Side-chain substitutions in a minibinder against a Caldicellulosiruptor flavodoxin domain-containing protein

Target sequence: MKTLVVVYSLTGNSRKVGETLAGILGCDVVEIKENVKRKGIIWFFKSGYEALTKKIVPIEDINIDFSQFDRVLIVCPIWAGNLPSPVRSFLNKYLDKIKDIGFVFTLTSDEKVKVEKVFEKDFKRKAFDSISICAAKVRCNIFEDEIKKFADKIRV

Starting minibinder, 72 residues: DDFLKKYSKKEIREISSNMFRATKGFDPEDRRKLRKLYNKIQNTDDIKEKRKLFKKFMKLFFKYADKFEANQ

Here is the predicted structure of the unmutated complex.
Amino acid sequence: MKTLVVVYSLTGNSRKVGETLAGILGCDVVEIKENVKRKGIIWFFKSGYEALTKKIVPIEDINIDFSQFDRVLIVCPIWAGNLPSPVRSFLNKYLDKIKDIGFVFTLTSDEKVKVEKVFEKDFKRKAFDSISICAAKVRCNIFEDEIKKFADKIRV
Amino acid sequence: DDFLKKYSKKEIREISSNMFRATKGFDPEDRRKLRKLYNKIQNTDDIKEKRKLFKKFMKLFFKYADKFEANQ
Repeated sequence: MKTLVVVYSLTGNSRKVGETLAGILGCDVVEIKENVKRKGIIWFFKSGYEALTKKIVPIEDINIDFSQFDRVLIVCPIWAGNLPSPVRSFLNKYLDKIKDIGFVFTLTSDEKVKVEKVFEKDFKRKAFDSISICAAKVRCNIFEDEIKKFADKIRV
Repeated sequence: DDFLKKYSKKEIREISSNMFRATKGFDPEDRRKLRKLYNKIQNTDDIKEKRKLFKKFMKLFFKYADKFEANQ
């Protein structure tokens, strides 16, 4: 089983989670990068709007043959109950080369958000698994047990 | 299929208010046009019409936000 962790992170929470997960799984990490800084109140609203309207935005090319991996795990925040627009752009470009996909979401509320169902509807693919981790737990460094349990669940 | 379907009238009112406050520093004429839509949103009770107005407001907001940032 060859796995890759793909991270999109704006504030560092998802990066921390992705690096922890990859460390437990013993796999590589790659990060989705874009040219814009998403800082300030206008960018806050723009990020939410892009997610709500399912916008495709520019991202840096990732020079990896994704077909070499049995599974890819996307680690990213949730924006306005949706995938972040850079993650949607990544999926639009590379998903057809990905054999199997799972998700780890970081979110700011305890509200149950079914973003994996948004993915399944929009991309006509099932995720093999997904979890959500509270961003406050990430900031306080009390998330590792949850990630370890998830890693043990999906380890084959 | 309406991406605003999950939002209540109260939430649309609050989000549009917060967005309008973020327009400080926009071109005065651009801000005046946004204020007209914002006021219509606040004064409309029908949820379908409120969603329609809010979509127009968001589109115009980002058009003028892009203009504002290009002029910085």

The site on this flavodoxin domain-containing protein is a mostly hydrophobic, helical stretch from Ile41 to Thr53. From the binder's first helix, Met19 rests on target Phe45 and Ala22 on Ile41, while the loop residue Phe26 covers Ile42. From its third helix, Met58, Phe61, Phe62 and Ala65 lie along target Ile42, Phe45, Lys46 and Tyr49, and Asp66 pairs with Lys46. Near the binder's N-terminus, Phe3 and Tyr7 meet target Leu52, and Lys6 hydrogen bonds to the backbone of Ala80 in a target loop.

All structures and outcomes here are computed, and none has been checked by experiment. Every substitution is in the binder, and each mutant is built on and compared with the current lead, initially the starting design.

Met58Phe changes a third-helix residue that lies against target Tyr49. Predicted binding is much weaker, and no reliable bound arrangement emerges. A flexible methionine can bend around a tyrosine, whereas a rigid ring probably needs room that is not available here.

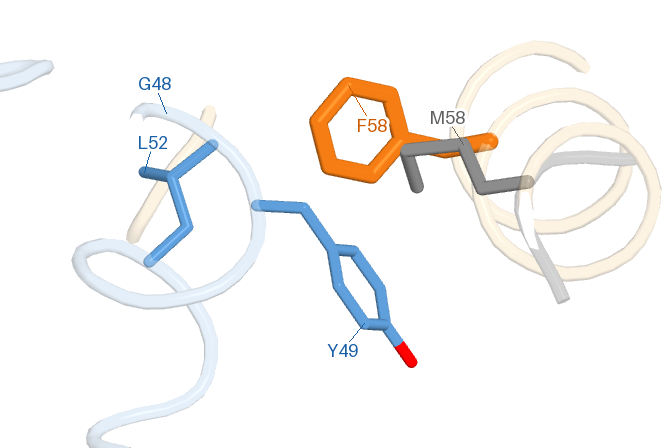
Met58Phe beside target Gly48, Tyr49 and Leu52, with the old side chain in gray, the new one in orange and target residues in blue. Dashes in these pictures mark polar contacts in a single prediction; the text counts only contacts that most of the models share.

Asp66Glu lengthens the acidic side chain that forms the salt bridge with target Lys46. It is predicted to be tolerated, with no real gain, so Asp66 stays. The glutamate makes no lasting contact with the target, which suggests that this salt bridge contributes little.

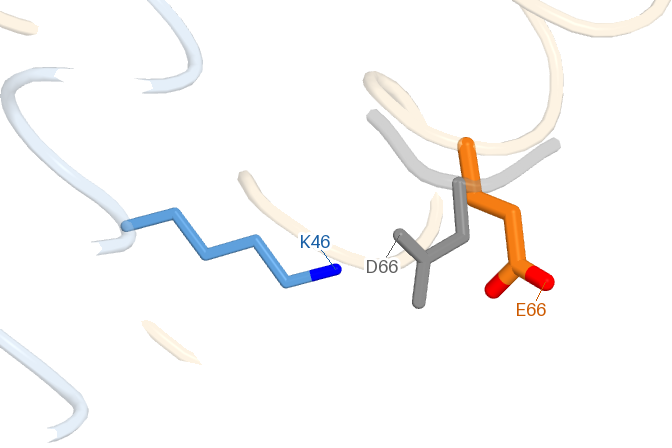
Asp66Glu with target Lys46.

Phe3His/Phe26Val alters two loop residues, the first touching target Leu52 and Thr53 and the second Ile42. The pair is expected to reduce affinity sharply, and the complex cannot be modelled with confidence. Shrinking or polarizing the cover at both ends of the patch may be responsible, but the blame cannot be divided.

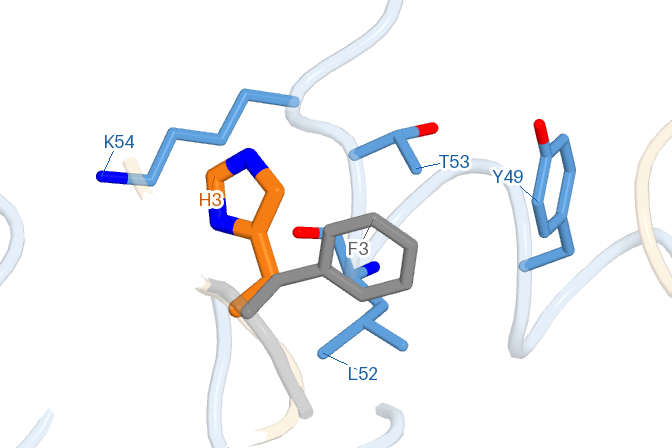
Phe3His near target Tyr49, Leu52, Thr53 and Lys54.

Glu69Leu replaces a residue late in the third helix that only grazes target Ile42 and Trp43. This is predicted to be advantageous, and the mutant becomes the current lead. Leu69 packs against both residues, plausibly because a nonpolar side chain suits them better than a carboxylate that prefers water. Elsewhere, binder Ala22 gains contact with Phe45, while the Lys6 hydrogen bond and the contacts of Tyr7 with Leu52 and Ala65 with Ile42 drop out.

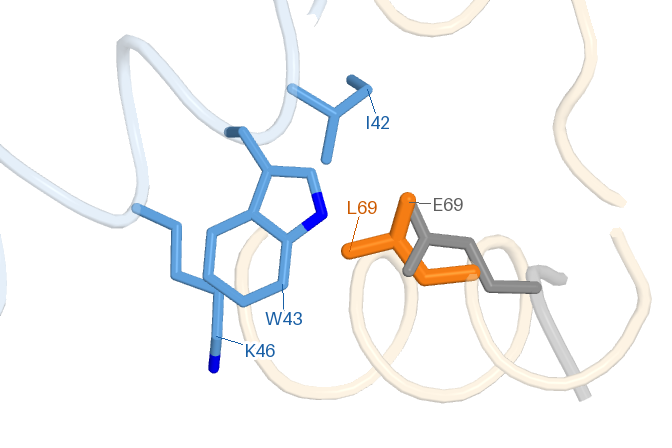
Glu69Leu with target Ile42, Trp43 and Lys46.

Leu69Phe puts an aromatic ring in place of that leucine on target Ile42 and Trp43. Predicted binding falls steeply, leaving no trustworthy pose. Being hydrophobic is apparently not enough, and the larger, flatter side chain may fit poorly.

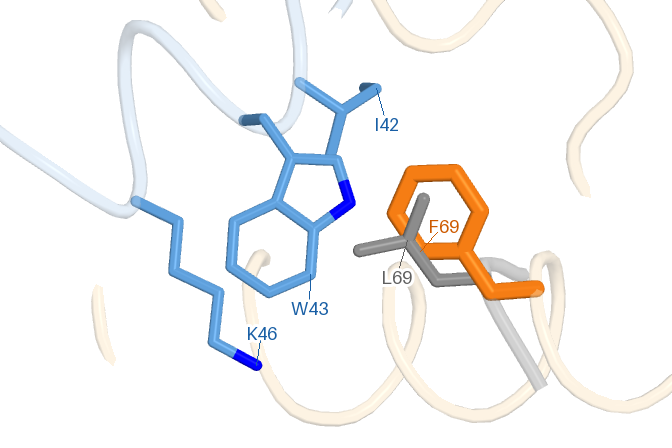
Leu69Phe with target Ile42, Trp43 and Lys46.

Phe3His, now on its own, changes the ring that covers target Leu52 and Thr53. It is predicted to be damaging. His3 keeps Leu52 but loses Thr53, so the smaller, more polar ring seems to cover this edge less well. The drop is milder than with Phe3His/Phe26Val, which hints that Phe26 matters too, although the lead has changed in between.

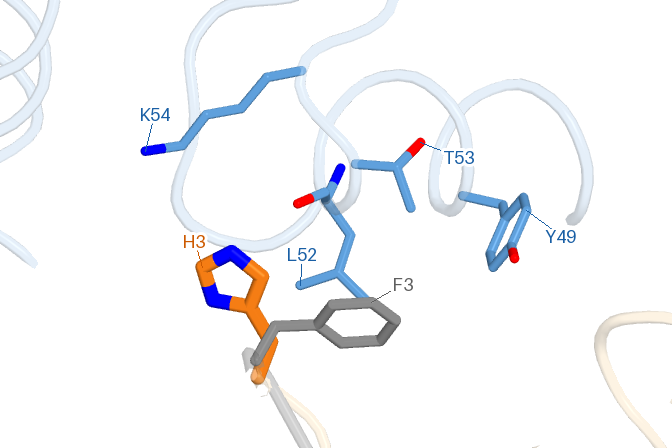
Phe3His beside target Tyr49, Leu52, Thr53 and Lys54.

Phe3Trp/Phe26Trp enlarges both loop aromatics, one on target Leu52 and Thr53 and the other on Ile42. Expected affinity is about the same, and neither substitution is kept. Trp3 retains its partners and adds Tyr49, and Trp26 stays on Ile42. Binder Tyr7 returns to Leu52, but binder Phe68 loses its contact with Ile42. Larger rings seem to fit here without a net benefit.

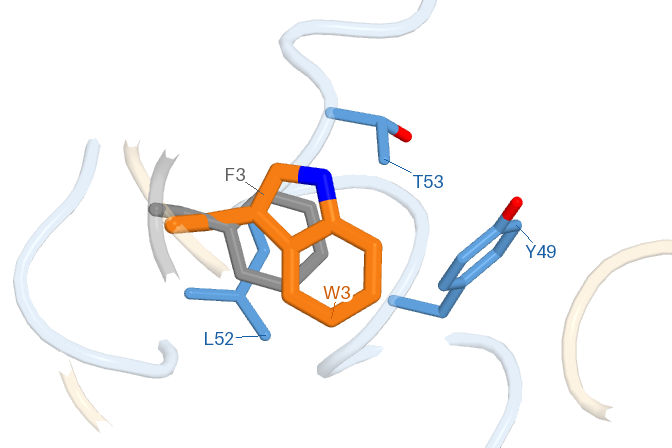
Phe3Trp with target Tyr49, Leu52 and Thr53.

Ala22Tyr acts on the first helix, where the alanine's methyl group sits against target Ile41 and Phe45. The substitution is predicted to be severely damaging, with no dependable model of the complex. If the helix is close enough for alanine to touch both residues, a tyrosine would likely force the surfaces apart.

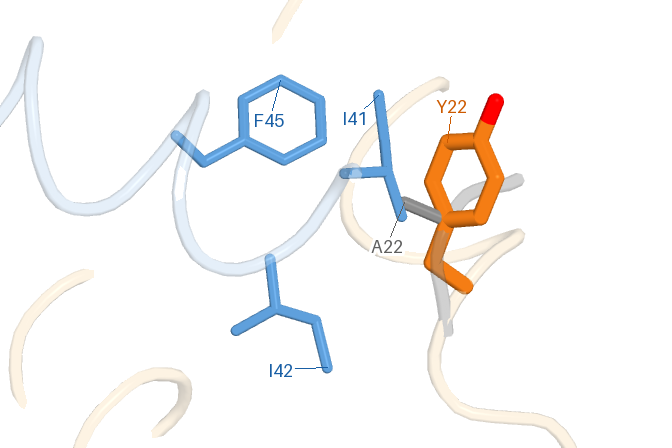
Ala22Tyr against target Ile41, Ile42 and Phe45.

Phe3Pro/Glu11Arg replaces the ring on target Leu52 and Thr53 and reverses a first-helix charge that has no steady partner on the target. Predicted binding is weaker. Pro3 reaches only Leu52, and Arg11 also finds no partner. Reduced coverage at position 3 could contribute, but so could the charge reversal.

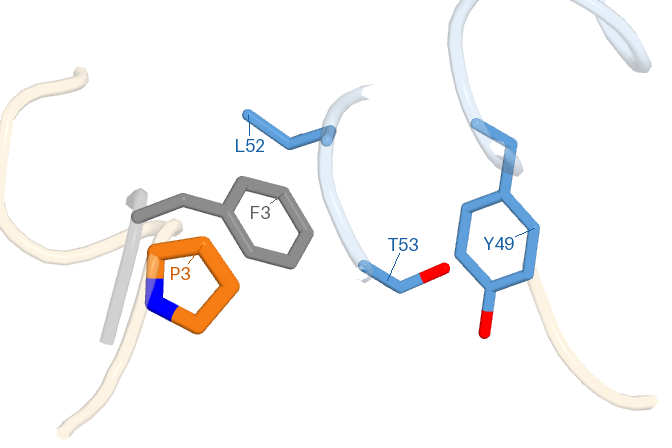
Phe3Pro with target Tyr49, Leu52 and Thr53.

Phe3Thr puts a small polar residue in place of the same phenylalanine on target Leu52 and Thr53. This is expected to reduce affinity. Like histidine and proline, threonine holds Leu52 and loses Thr53, so this lead appears to benefit from a large ring spanning both.

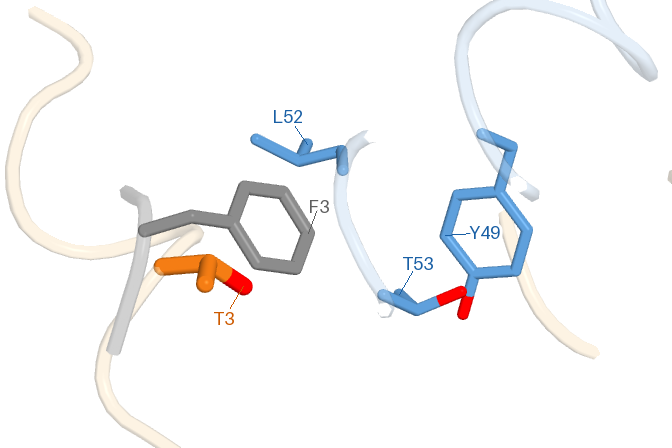
Phe3Thr with target Tyr49, Leu52 and Thr53.

Phe62Met/Phe68Trp changes two third-helix residues, with Phe62 lying across target Phe45, Lys46 and Tyr49 and Phe68 on Ile42. Predicted binding is far stronger, and this mutant takes over as the current lead. Met62 keeps Lys46 and Tyr49 but leaves Phe45, while Trp68 stays on Ile42. Binder Phe61 now also reaches Ile42, Tyr7 meets Leu52 again, and the hydrogen bond from Lys6 to Ala80 returns. A pliable methionine may let the helix settle, and the broader indole may cover Ile42 better, but neither substitution is tested alone.

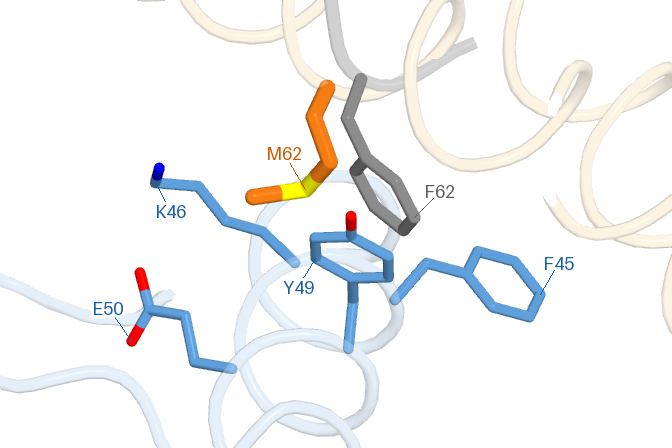
Phe62Met among target Phe45, Lys46, Tyr49 and Glu50.

Phe61Leu/Ala65Ile shrinks the residue on target Ile42 and Phe45 and enlarges one a helical turn later that just brushes Ile42. A large loss of affinity is expected, and the binder has no convincing placement. Removing the ring could leave a gap, or the branched isoleucine could crowd the interface, and both may apply.

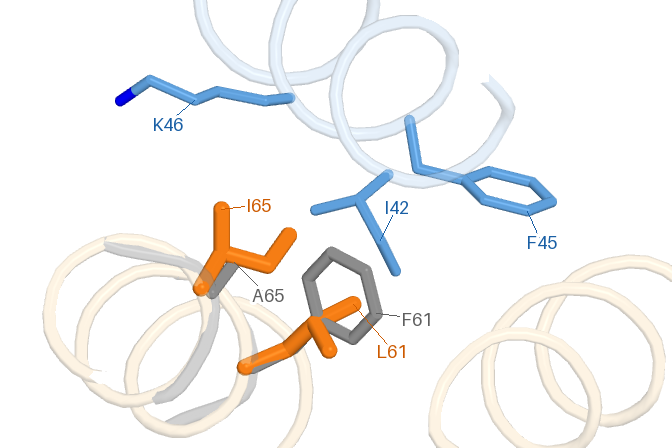
Phe61Leu/Ala65Ile laid onto the earlier design's pose, with target Ile42, Phe45 and Lys46.

Phe3Pro/Thr23Ser again removes the ring from target Leu52 and Thr53, this time alongside a first-helix residue with no steady target contact. The pair is predicted to be tolerated, but it is not carried forward. Pro3 touches only Leu52, Ser23 has no partner, and binder Phe61 slips off Ile42. The contacts do not explain why proline passes here. The new lead may depend less on position 3, though the accompanying substitution also differs.

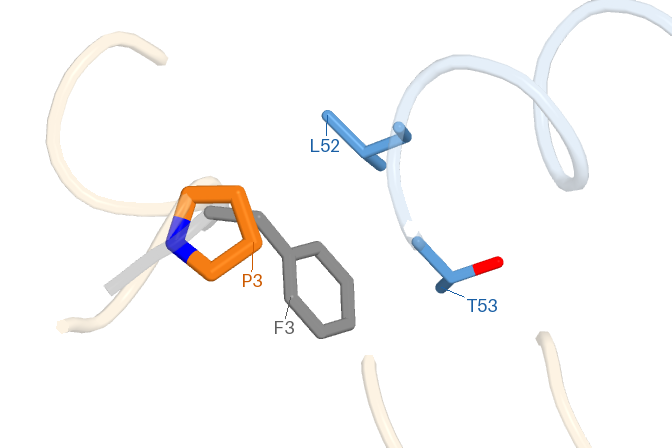
Phe3Pro with target Leu52 and Thr53.

Leu69Val shortens the side chain on target Ile42 and Trp43. It is predicted to be strongly damaging. Val69 keeps Trp43 but trades Ile42 for Lys46, which binder Ala65 now touches as well. Valine has less reach and is less favorable in a helix. Together with the phenylalanine result, this points to a need for leucine's particular size and shape.

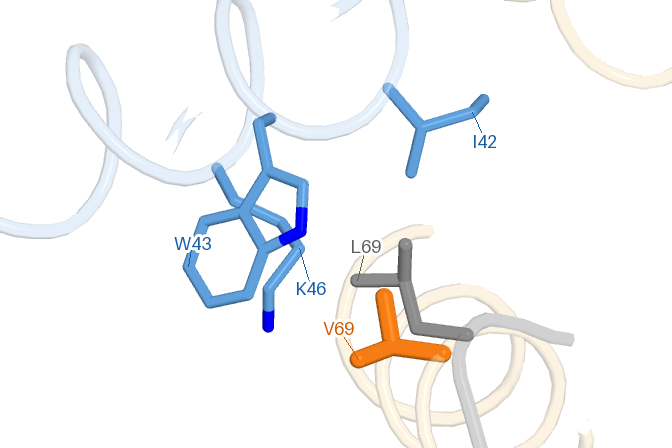
Leu69Val with target Ile42, Trp43 and Lys46.

Asn18Gln extends a first-helix residue at the fringe of target Phase-exposed packing around Phe45, which the asparagine only skims. Predicted binding is essentially unchanged, and the lead stands. Gln18 does pack on Phe45, but binder Phe61 loses Ile42, so the gain and loss may offset each other.

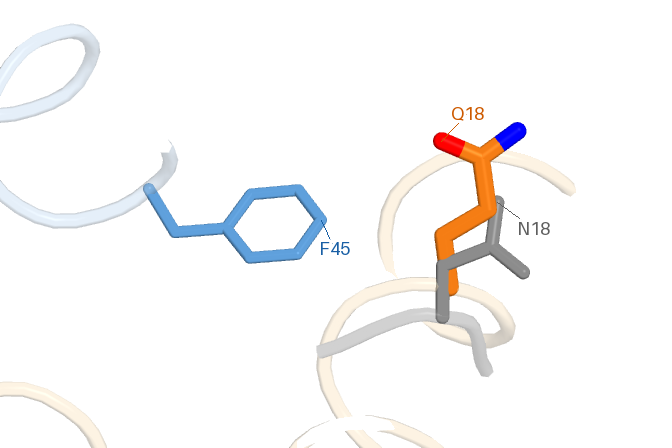
Asn18Gln with target Phe45.

Asn39Ile makes a second-helix position hydrophobic where the asparagine has no steady target contact. No effect on affinity is expected, and Asn39 is retained. The isoleucine does not engage the target either, presumably because it is too far away.

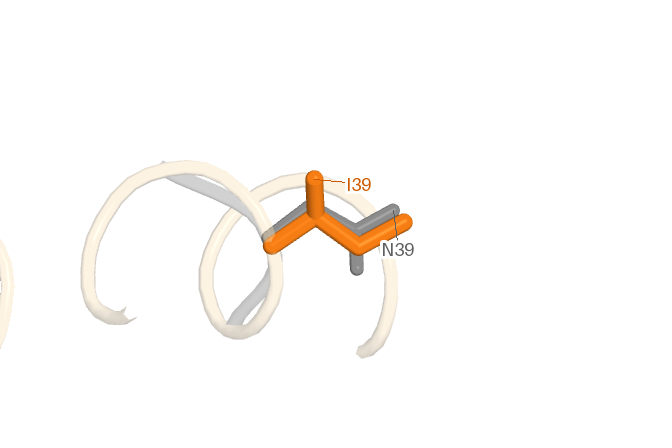
Asn39Ile, with no target residue close enough to draw.

Ser16Ala removes a hydroxyl from a first-helix residue that has no lasting contact with the target. The change is predicted to be neutral and is not adopted. Ala16 likewise stays clear of the target, and any benefit from alanine's preference for helices does not show.

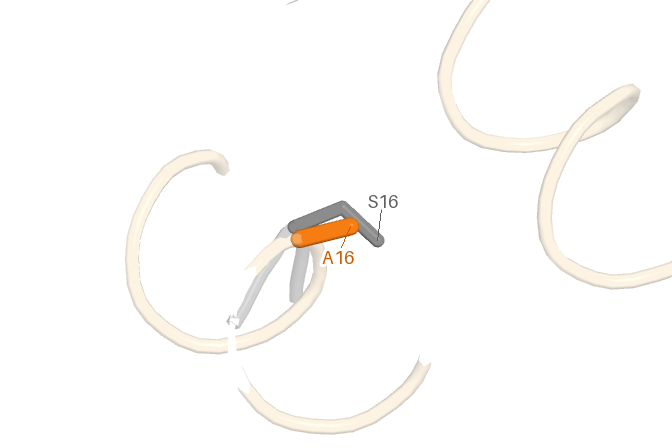
Ser16Ala, with no target residue near enough to show.

The best design overall is Phe62Met/Phe68Trp/Glu69Leu, with a confidently modelled interface and much stronger predicted binding than the starting design.

Final sequence: DDFLKKYSKKEIREISSNMFRATKGFDPEDRRKLRKLYNKIQNTDDIKEKRKLFKKFMKLFMKYADKWLANQ

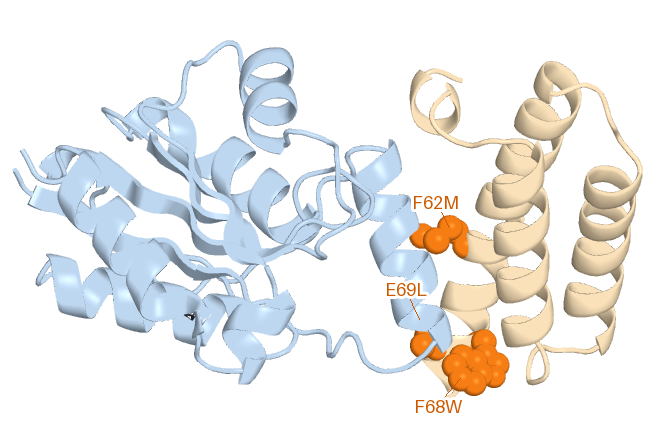
The final complex, with the target in pale blue, the binder in pale orange and side chains that differ from the start as orange spheres.

For this target, the predictions favor closely fitted nonpolar side chains along the helical patch. Target Ile42 and Trp43 are best served by leucine at binder position 69, with the aromatics Phe26, Phe61 and Trp68 also gathered on Ile42. Target Ile41 and Phe45 suit a small residue at 22, with Met19 and Phe61 completing the cover of Phe45. Target Tyr49 suits flexible methionines at 58 and 62, though the support for Met62 is shared with Trp68. A large aromatic at position 3 is the safer choice for target Leu52 and Thr53, even if it may matter less in the final design. The Asp66 salt bridge appears dispensable, and changes away from the interface bring no predicted gain.

The predictions argue against bulky rings at binder positions 22, 58 and 69, against valine or the original glutamate at 69, and against the pairs Phe61Leu/Ala65Ile and Phe3His/Phe26Val.